The target was the lipase 3-like protein of Nylanderia fulva.

Target sequence: MGIYDISAMITFITNMRSELLHTYIGHSMGATSFYITASKRPEIAQMVRMMINLAPAVYTNHMQSPIRYLVSYKKELQTLLPVIFSYFPAGASIKTTAHFAQIIESGEFRQYDYGRAKNLVIYNLVELPEYDLANITIPVALFYFDDDKLISSMDLKRLSHVLPNVMDLYQISESKFNHLDFLWANNAPQLVYEKIFQIMREENPNNITSTK

Starting minibinder sequence: DVYDARRRRFVSFFARHRGELAAAGGNFFILVAIDEDDDEADVDVFVPDPDDGDRAALLASARLSSSDAR

Here is the predicted structure of the unmutated complex.
Amino acid sequence: MGIYDISAMITFITNMRSELLHTYIGHSMGATSFYITASKRPEIAQMVRMMINLAPAVYTNHMQSPIRYLVSYKKELQTLLPVIFSYFPAGASIKTTAHFAQIIESGEFRQYDYGRAKNLVIYNLVELPEYDLANITIPVALFYFDDDKLISSMDLKRLSHVLPNVMDLYQISESKFNHLDFLWANNAPQLVYEKIFQIMREENPNNITSTK
Amino acid sequence: DVYDARRRRFVSFFARHRGELAAAGGNFFILVAIDEDDDEADVDVFVPDPDDGDRAALLASARLSSSDAR
């Protein structure tokens, strides 16, 4: 259903190069997509040396944006889903967009809800399975800022406590930073790209003075 | 200083290509491959292939060396 198959892309690159992918960098729902993939297929995460998350959209229980309340109105939501998720997902997949709306509405990071009867056939369970993030053992860095209306620092910190290998929890301190600014803001080179470089150095991601 | 030269080239590379990354749909994710030797590091940035959702397309490459900061 989705336009992009992350596991196929990672497999393609690693086969083509005969080496692990160095870094998966995910912004918002792009980070979410990695967690969904790696939870179901932990071998995919093992093909990646590390992950960098820019305001990852995994837990959304404290989302302050009005979008949080719109997802509960299904009639309105069906007409708004493509518009709302054009900011996050890479595709017009209706199922992927609906899945994100379910995650926002529940505040839990769970698999797709097909409805009770179909869930039992597909999942062999009455209750929705949660994604098991404990399987994601590769180093993970988490970038966030306090005034993010979409991804609360509380939800970001919840993610940091669930993941087994958080190598860096990096708060952007600029008061005027925007959720969409992570890659495009004029000050992104100083606030984001320099830190990414520091983290991608394997010897010591926190040691700026490394001379090797 | 090799670290500073590589850092500046890395940051410049991403800054130069951020418009292309955004246009390629890379606002959601990008895939970075690095081939590193003693004095050199090749950084390849992949984005989703717009024509094949199972594949990634190489967007841009940079060589990070101590000898040249372009």
């Amino acid at each position: 259903m989705g336009i992009y198959d992350i596991s196929a892309m990672i497999t393609f690159i690693t086969n083509m190069r005969s080496e692990l992918l160095h870094t998966y960098i995910g912004h918002s729902m792009g980070a979410t997509s990695f967690y969904i993939t790696a939870s179901k297929r932990p071998e995919i995460a093992q093909m990646v040396r590390m992950m960098i998350n820019l305001a990852p959209a995994v837990y959304t229980n404290h989302m302050q944006s009005p979008i949080r309340y719109l997802v509960s109105y299904k009639k309105e939501l069906q007409t708004l889903l493509p518009v709302i998720f054009s900011y996050f997902p890479a595709g017009a997949s209706i199922k992927t967009t609906a899945h994100f709306a379910q995650i926002i509405e529940s505040g839990e990071f769970r698999q797709y809800d097909y409805g009770r009867a179909k869930n039992l056939v597909i999942y062999n369970l009455v209750e929705l399975p949660e994604y098991d993030l404990a399987n994601i053992t590769i180093p993970v860095a988490l970038f966030y800022f306090d005034d993010d209306k979409l991804i609360s620092s509380m939800d970001l910190k919840r993610l940091s406590h669930v993941l087994p290998n958080v190598m860096d929890l990096y708060q952007i301190s600029e008061s005027k930073f925007n959720h969409l600014d992570f890659l495009w803001a004029n000050n992104a080179p100083q606030l984001v790209y320099e830190k990414i470089f520091q983290i991608m150095r394997e010897e010591n991601p926190n040691n700026i003075t490394s001379t090797k | 200083d090799v670290y500073d030269a590589r850092r500046r080239r890395f940051v410049s590379f991403f800054a130069r290509h951020r418009g292309e990354l955004a246009a390629a749909g890379g606002n959601f994710f990008i895939l970075v491959a690095i081939d590193e030797d003693d004095d050199e590091a090749d950084v390849d940035v992949f984005v989703p292939d717009p024509d094949d959702g199972d594949r990634a397309a190489l967007l841009a490459s940079a060589r990070l060396s101590s000898s040249d900061a372009r």

All structures and binding outcomes described here were computed, and none rests on an affinity measurement.

The first mutant carried F10Y in binder helix 1, where F10 lay against target I196, F197 and M200. Predicted binding was greatly reduced. The mutant could not be placed reliably, but a hydroxyl may have been costly to bury in this nonpolar patch.

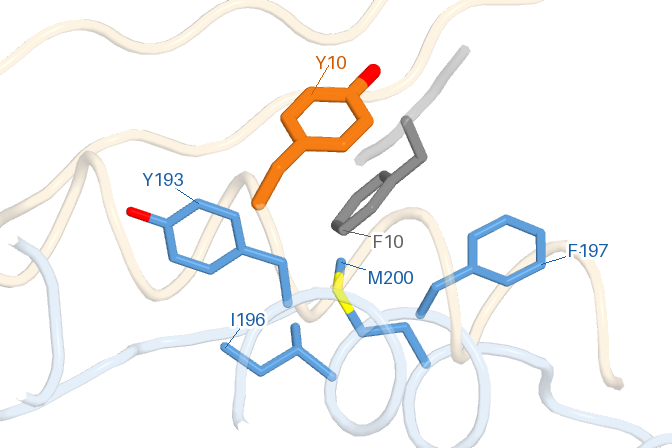
F10Y overlaid on the earlier pose near target I196, F197 and M200, with the old side chain gray, the new one orange and target residues blue. Only one of the repeated predictions is pictured each time, with dashes for its possible hydrogen bonds; a bond that most other predictions lack is treated as absent in the text.

I30W was paired with D54M. In strand 1, I30 made a backbone hydrogen bond with target I25, while loop residue D54 sat near the like-charged target D5. The pair was predicted to be deleterious. W30 kept the bond and met target I25, H27 and L183, M54 made little contact, and binder D35 lost its salt bridge to target R17. These mixed effects offered no clear cause.

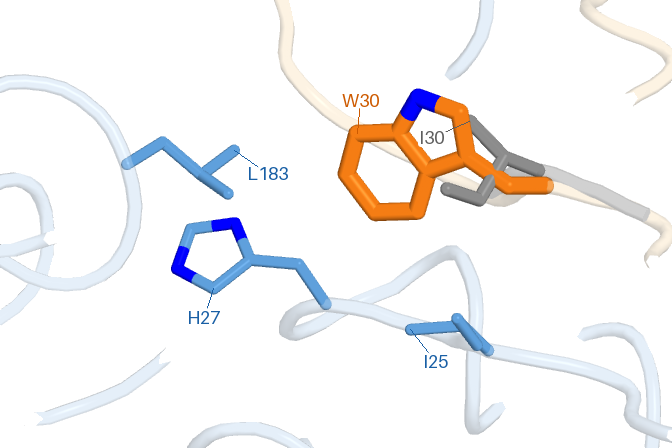
I30W beside target I25, H27 and L183.

Y3F removed the hydroxyl from a helix 1 residue touching target F197 and R201. This reduced predicted binding. F3 retained only R201, suggesting that the hydroxyl helped position the ring.

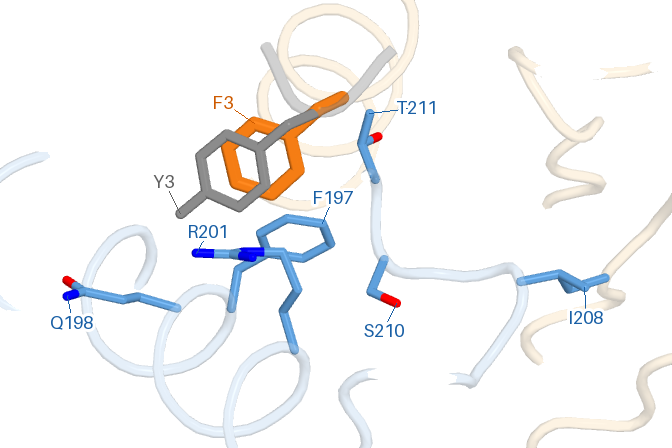
Y3F near target F197 and R201.

N27I and F28L altered adjacent loop residues whose backbones bonded to target H27. N27 also touched target W184, and F28 touched Y87, F88 and P89. Predicted binding fell sharply. The binder shifted, leaving L28 against target H27 and L183 and I27 scarcely engaged, so the loop may have lost anchorage.

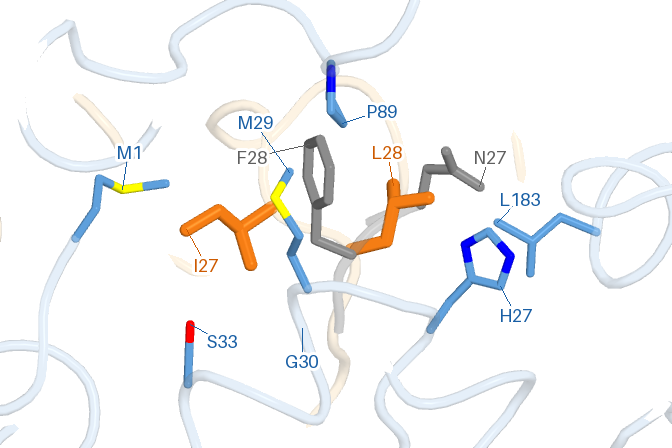
N27I and F28L with target H27, M29, P89 and L183.

I34L and G53P changed a strand 1 residue touching target H22 and M200 and a loop glycine backbone-bonded to target D5. Together they were predicted to be roughly neutral, and the starting design remained the running best. In a shifted pose, L34 kept H22 and bonded through its backbone to target R17, while P53 met target G91, A92 and S93. Gains and losses apparently balanced.

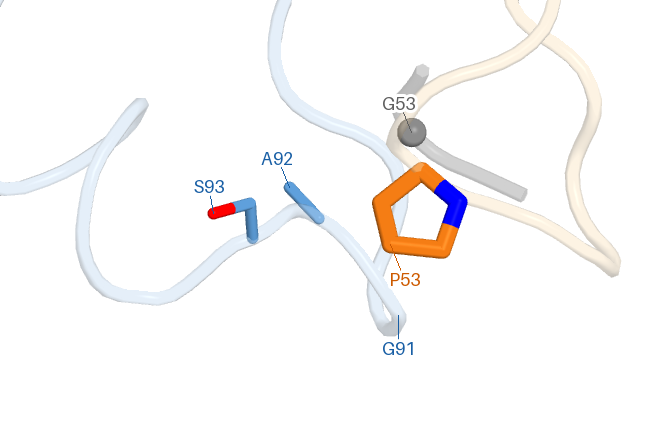
G53P near target G91, A92 and S93, with the old binder overlaid on the new pose.

In strand 3, A56P replaced an alanine resting on target M9. Predicted binding improved, and this mutant became the running best. P56 still touched M9, but the binder moved and its N27 gained hydrogen bonds to target S28 and M29. Proline's restricted backbone may have favored this arrangement.

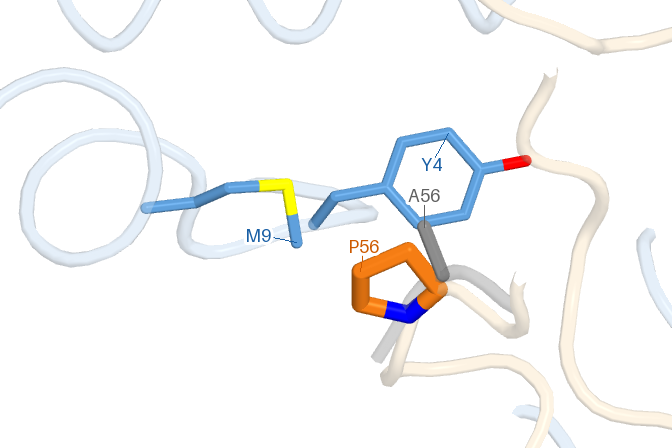
A56P near target Y4 and M9, with the old binder overlaid on the new pose.

F14Y and E36F came next. F14 in helix 1 contacted target Y193 and I196, and loop residue E36 formed a salt bridge with target R49. The combination was predicted to be strongly deleterious. The pose shifted, Y14 kept only Y193, and F36 met target N204 and P205. Either the lost charge pair or the added hydroxyl could have been responsible.

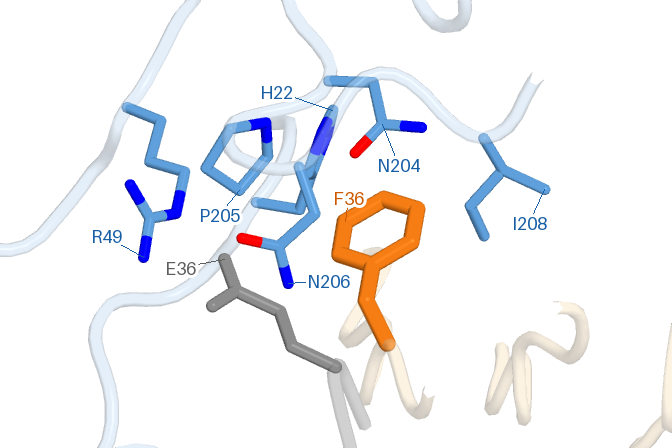
E36F with target R49, N204 and P205.

D44Y and F46Y both lay in strand 2, where D44 had no consistent partner and F46 touched target M9. With predicted binding improved, both joined A56P in the running best. Y44 reached target I13 while Y46 stayed on M9, plausibly covering more of the target's nonpolar helical surface.

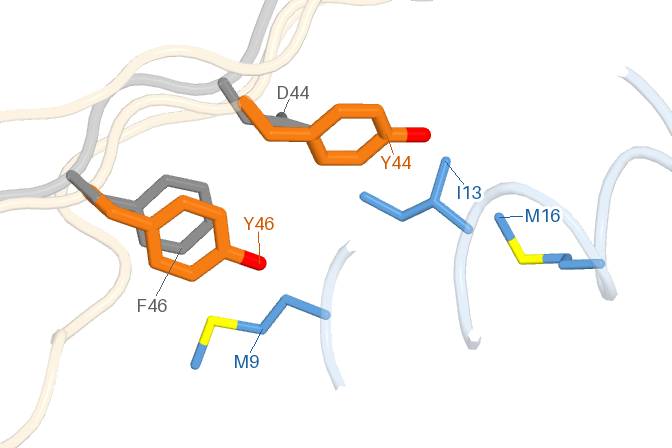
D44Y and F46Y with target M9, I13 and M16.

R7Q neutralized a helix 1 arginine that formed a salt bridge with target E194 and leaned on F197. A reduction in predicted binding followed. Q7 kept F197, but its salt bridge disappeared, as did one between binder D39 and target R201, apparently without adequate compensation.

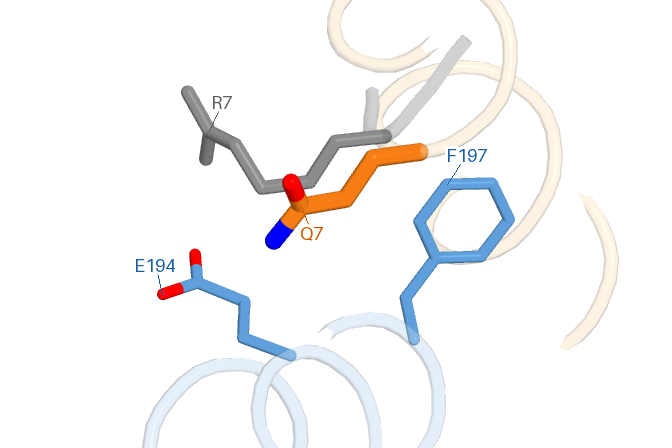
R7Q beside target E194 and F197.

F28Y and E36D modified two loop residues: F28, by then against target H27, L54 and L183, and E36, paired with target R49. The changes were predicted to be deleterious. Y28 preserved its contacts, whereas D36 lost R49 and approached the negative target E19. Repulsion was a plausible cause, although the new hydroxyl could also have contributed.

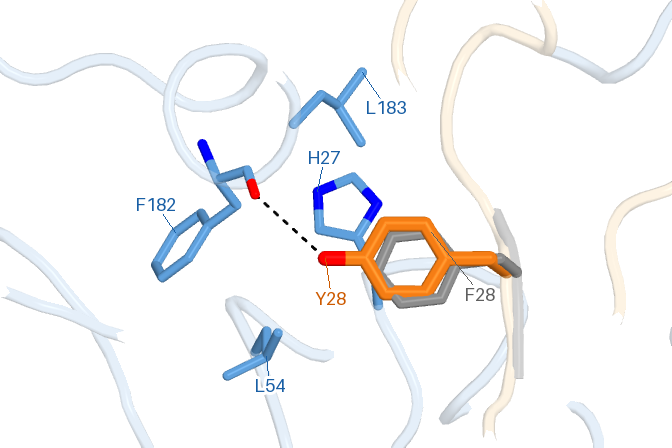
F28Y among target H27, L54 and L183.

Y44A removed the strand 2 ring that lay on target I13. Predicted binding was reduced. A44 found no lasting partner, and binder P56 lost target M9. This single change supported a contribution from the Y44 side chain itself.

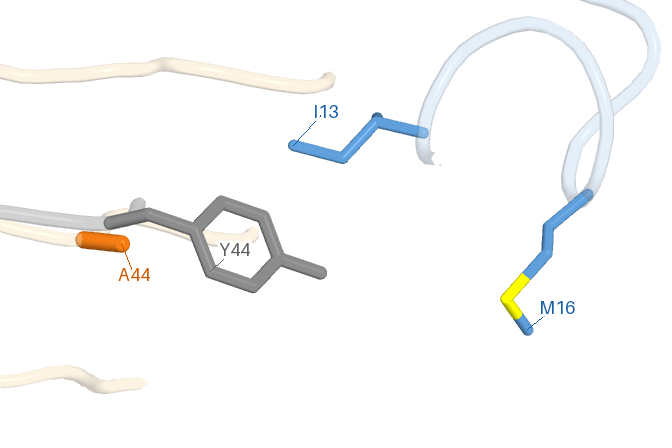
Y44A near target I13 and M16.

R7N was combined with A33Q, replacing the arginine at target E194 and F197 and a strand 1 alanine touching target R17. The loss in predicted binding was large. Q33 added hydrogen bonds to target E19, L20 and H22, but N7 traded its partners for Y193, and binder F10 lost I196 and M200. The new bonds seemingly could not offset the disruption.

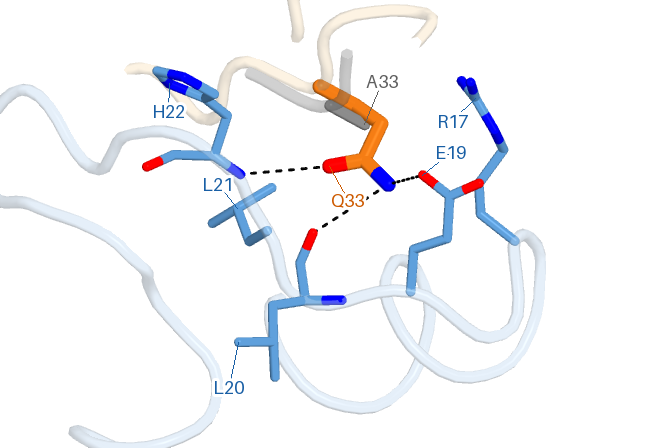
A33Q with target R17, E19, L20 and H22.

R6L and R7G removed two helix 1 arginines contacting target F197, with R6 near the positive target R201 and R7 paired with E194. The pair was predicted to be beneficial and entered the running best. L6 kept F197, G7 made little contact, and binder D1 and D4 gained salt bridges to R201. Relief of repulsion and these new pairs may have outweighed the lost bridge, though neither change was tested alone.

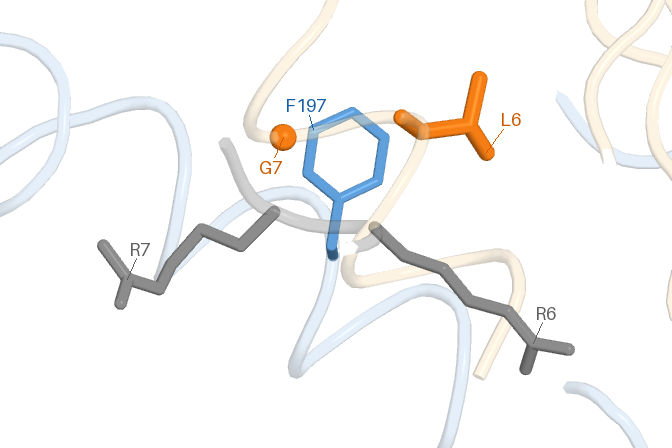
R6L and R7G at target F197, with the old binder overlaid on the new pose.

L31Y enlarged a strand 1 leucine nestled among target M9, I10, I13, L21 and Y24. Predicted binding declined. Y31 kept most of these neighbors and hydrogen-bonded to target H22, but binder V32 lost its backbone bond to H22. The ring may have disturbed strand pairing.

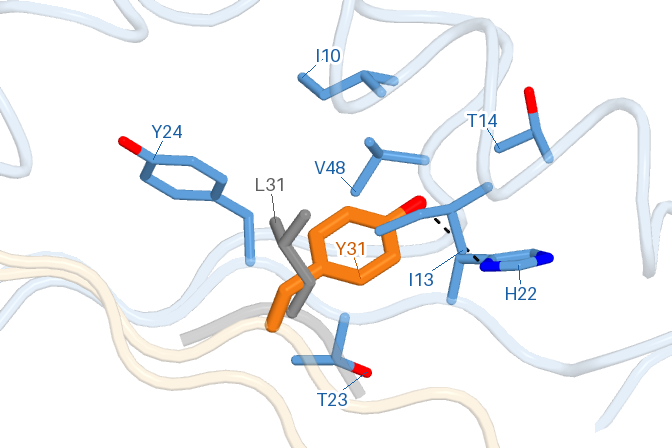
L31Y among target I10, I13, H22 and Y24.

L31I changed the same leucine, alongside D54M at a loop position then hydrogen-bonded to target S93 and T96. This combination was predicted to be deleterious. I31 retained only target L21, and M54 exchanged its polar contacts for packing with target M1 and T96 and a backbone bond to G2. Poorer fit of the β-branched isoleucine, the lost hydrogen bonds, or both could explain it.

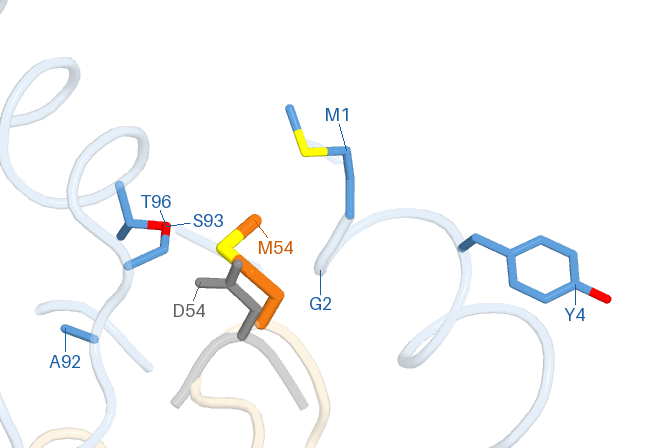
D54M near target M1, G2, S93 and T96.

A22S and F29G replaced a helix 1 alanine against target W184 and a strand 1 phenylalanine against target I6 and Y24. The mutant showed reduced predicted binding. Both new residues only grazed the target, pointing to lost nonpolar packing.

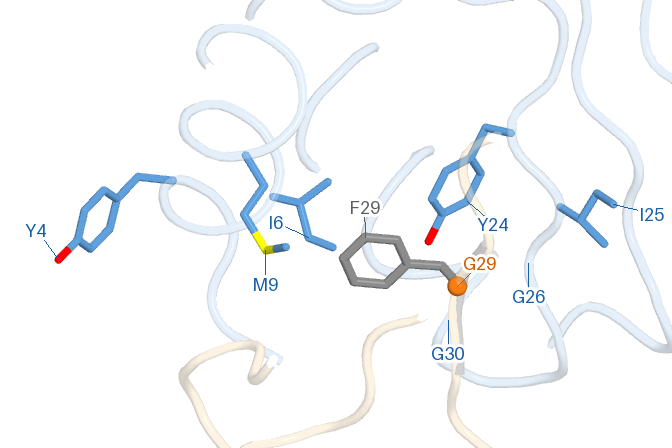
F29G near target I6 and Y24.

G26I and N27Q altered the loop before strand 1. G26 had only brushed target H27 and L180, whereas N27 hydrogen-bonded to target H27, S28, M29 and Y87. Predicted binding was reduced. I26 made backbone bonds to target M29 and G30, and Q27 bonded to target Y4, but binder I30 and L31 lost packing. The rearranged loop may have displaced the adjoining strand.

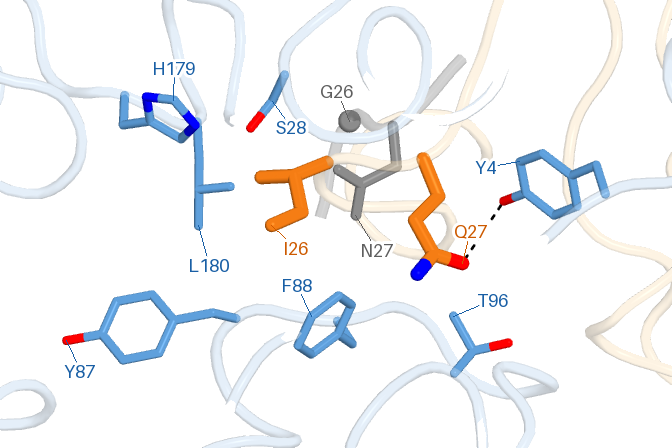
G26I and N27Q with target Y4, S28, Y87 and F88.

The best design overall carried R6L, R7G, D44Y, F46Y and A56P. Its interface was confidently modelled, and its predicted binding was greatly improved over the start.

Final sequence: DVYDALGRRFVSFFARHRGELAAAGGNFFILVAIDEDDDEADVYVYVPDPDDGDRPALLASARLSSSDAR

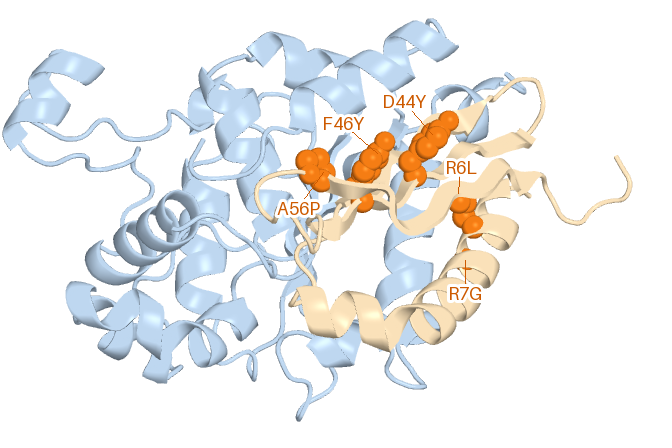
The final complex, with the target pale blue, the binder pale orange and side chains differing from the start as orange spheres.

Taken together, the predictions favored a binder whose strand 1 paired through I30 and V32 with the target strand from H22 to I25, flanked by nonpolar side chains. Leucine suited position 31 better than tyrosine, and tyrosine at 44 reached target I13 where alanine could not. F29 covered target I6 and Y24, while Y46 and the beneficial P56 lay on M9.

In helix 1, the predictions favored phenylalanine at 10 and tyrosine at 3 against the surface around target F197, with F14 and A22 retained against target Y193 and W184, respectively. Near target R201, they favored acidic D1 and D4 with uncharged residues at 6 and 7, although neutralizing R7 alone with glutamine was deleterious. The preferred loops kept N27 and D54 for hydrogen bonding, F28 for packing and E36 for pairing with target R49, though evidence for these came only from combined changes. The predictions argued against a hydroxyl at position 10, removal of interfacial rings, and larger side chains that gained local contacts while disturbing strand 1.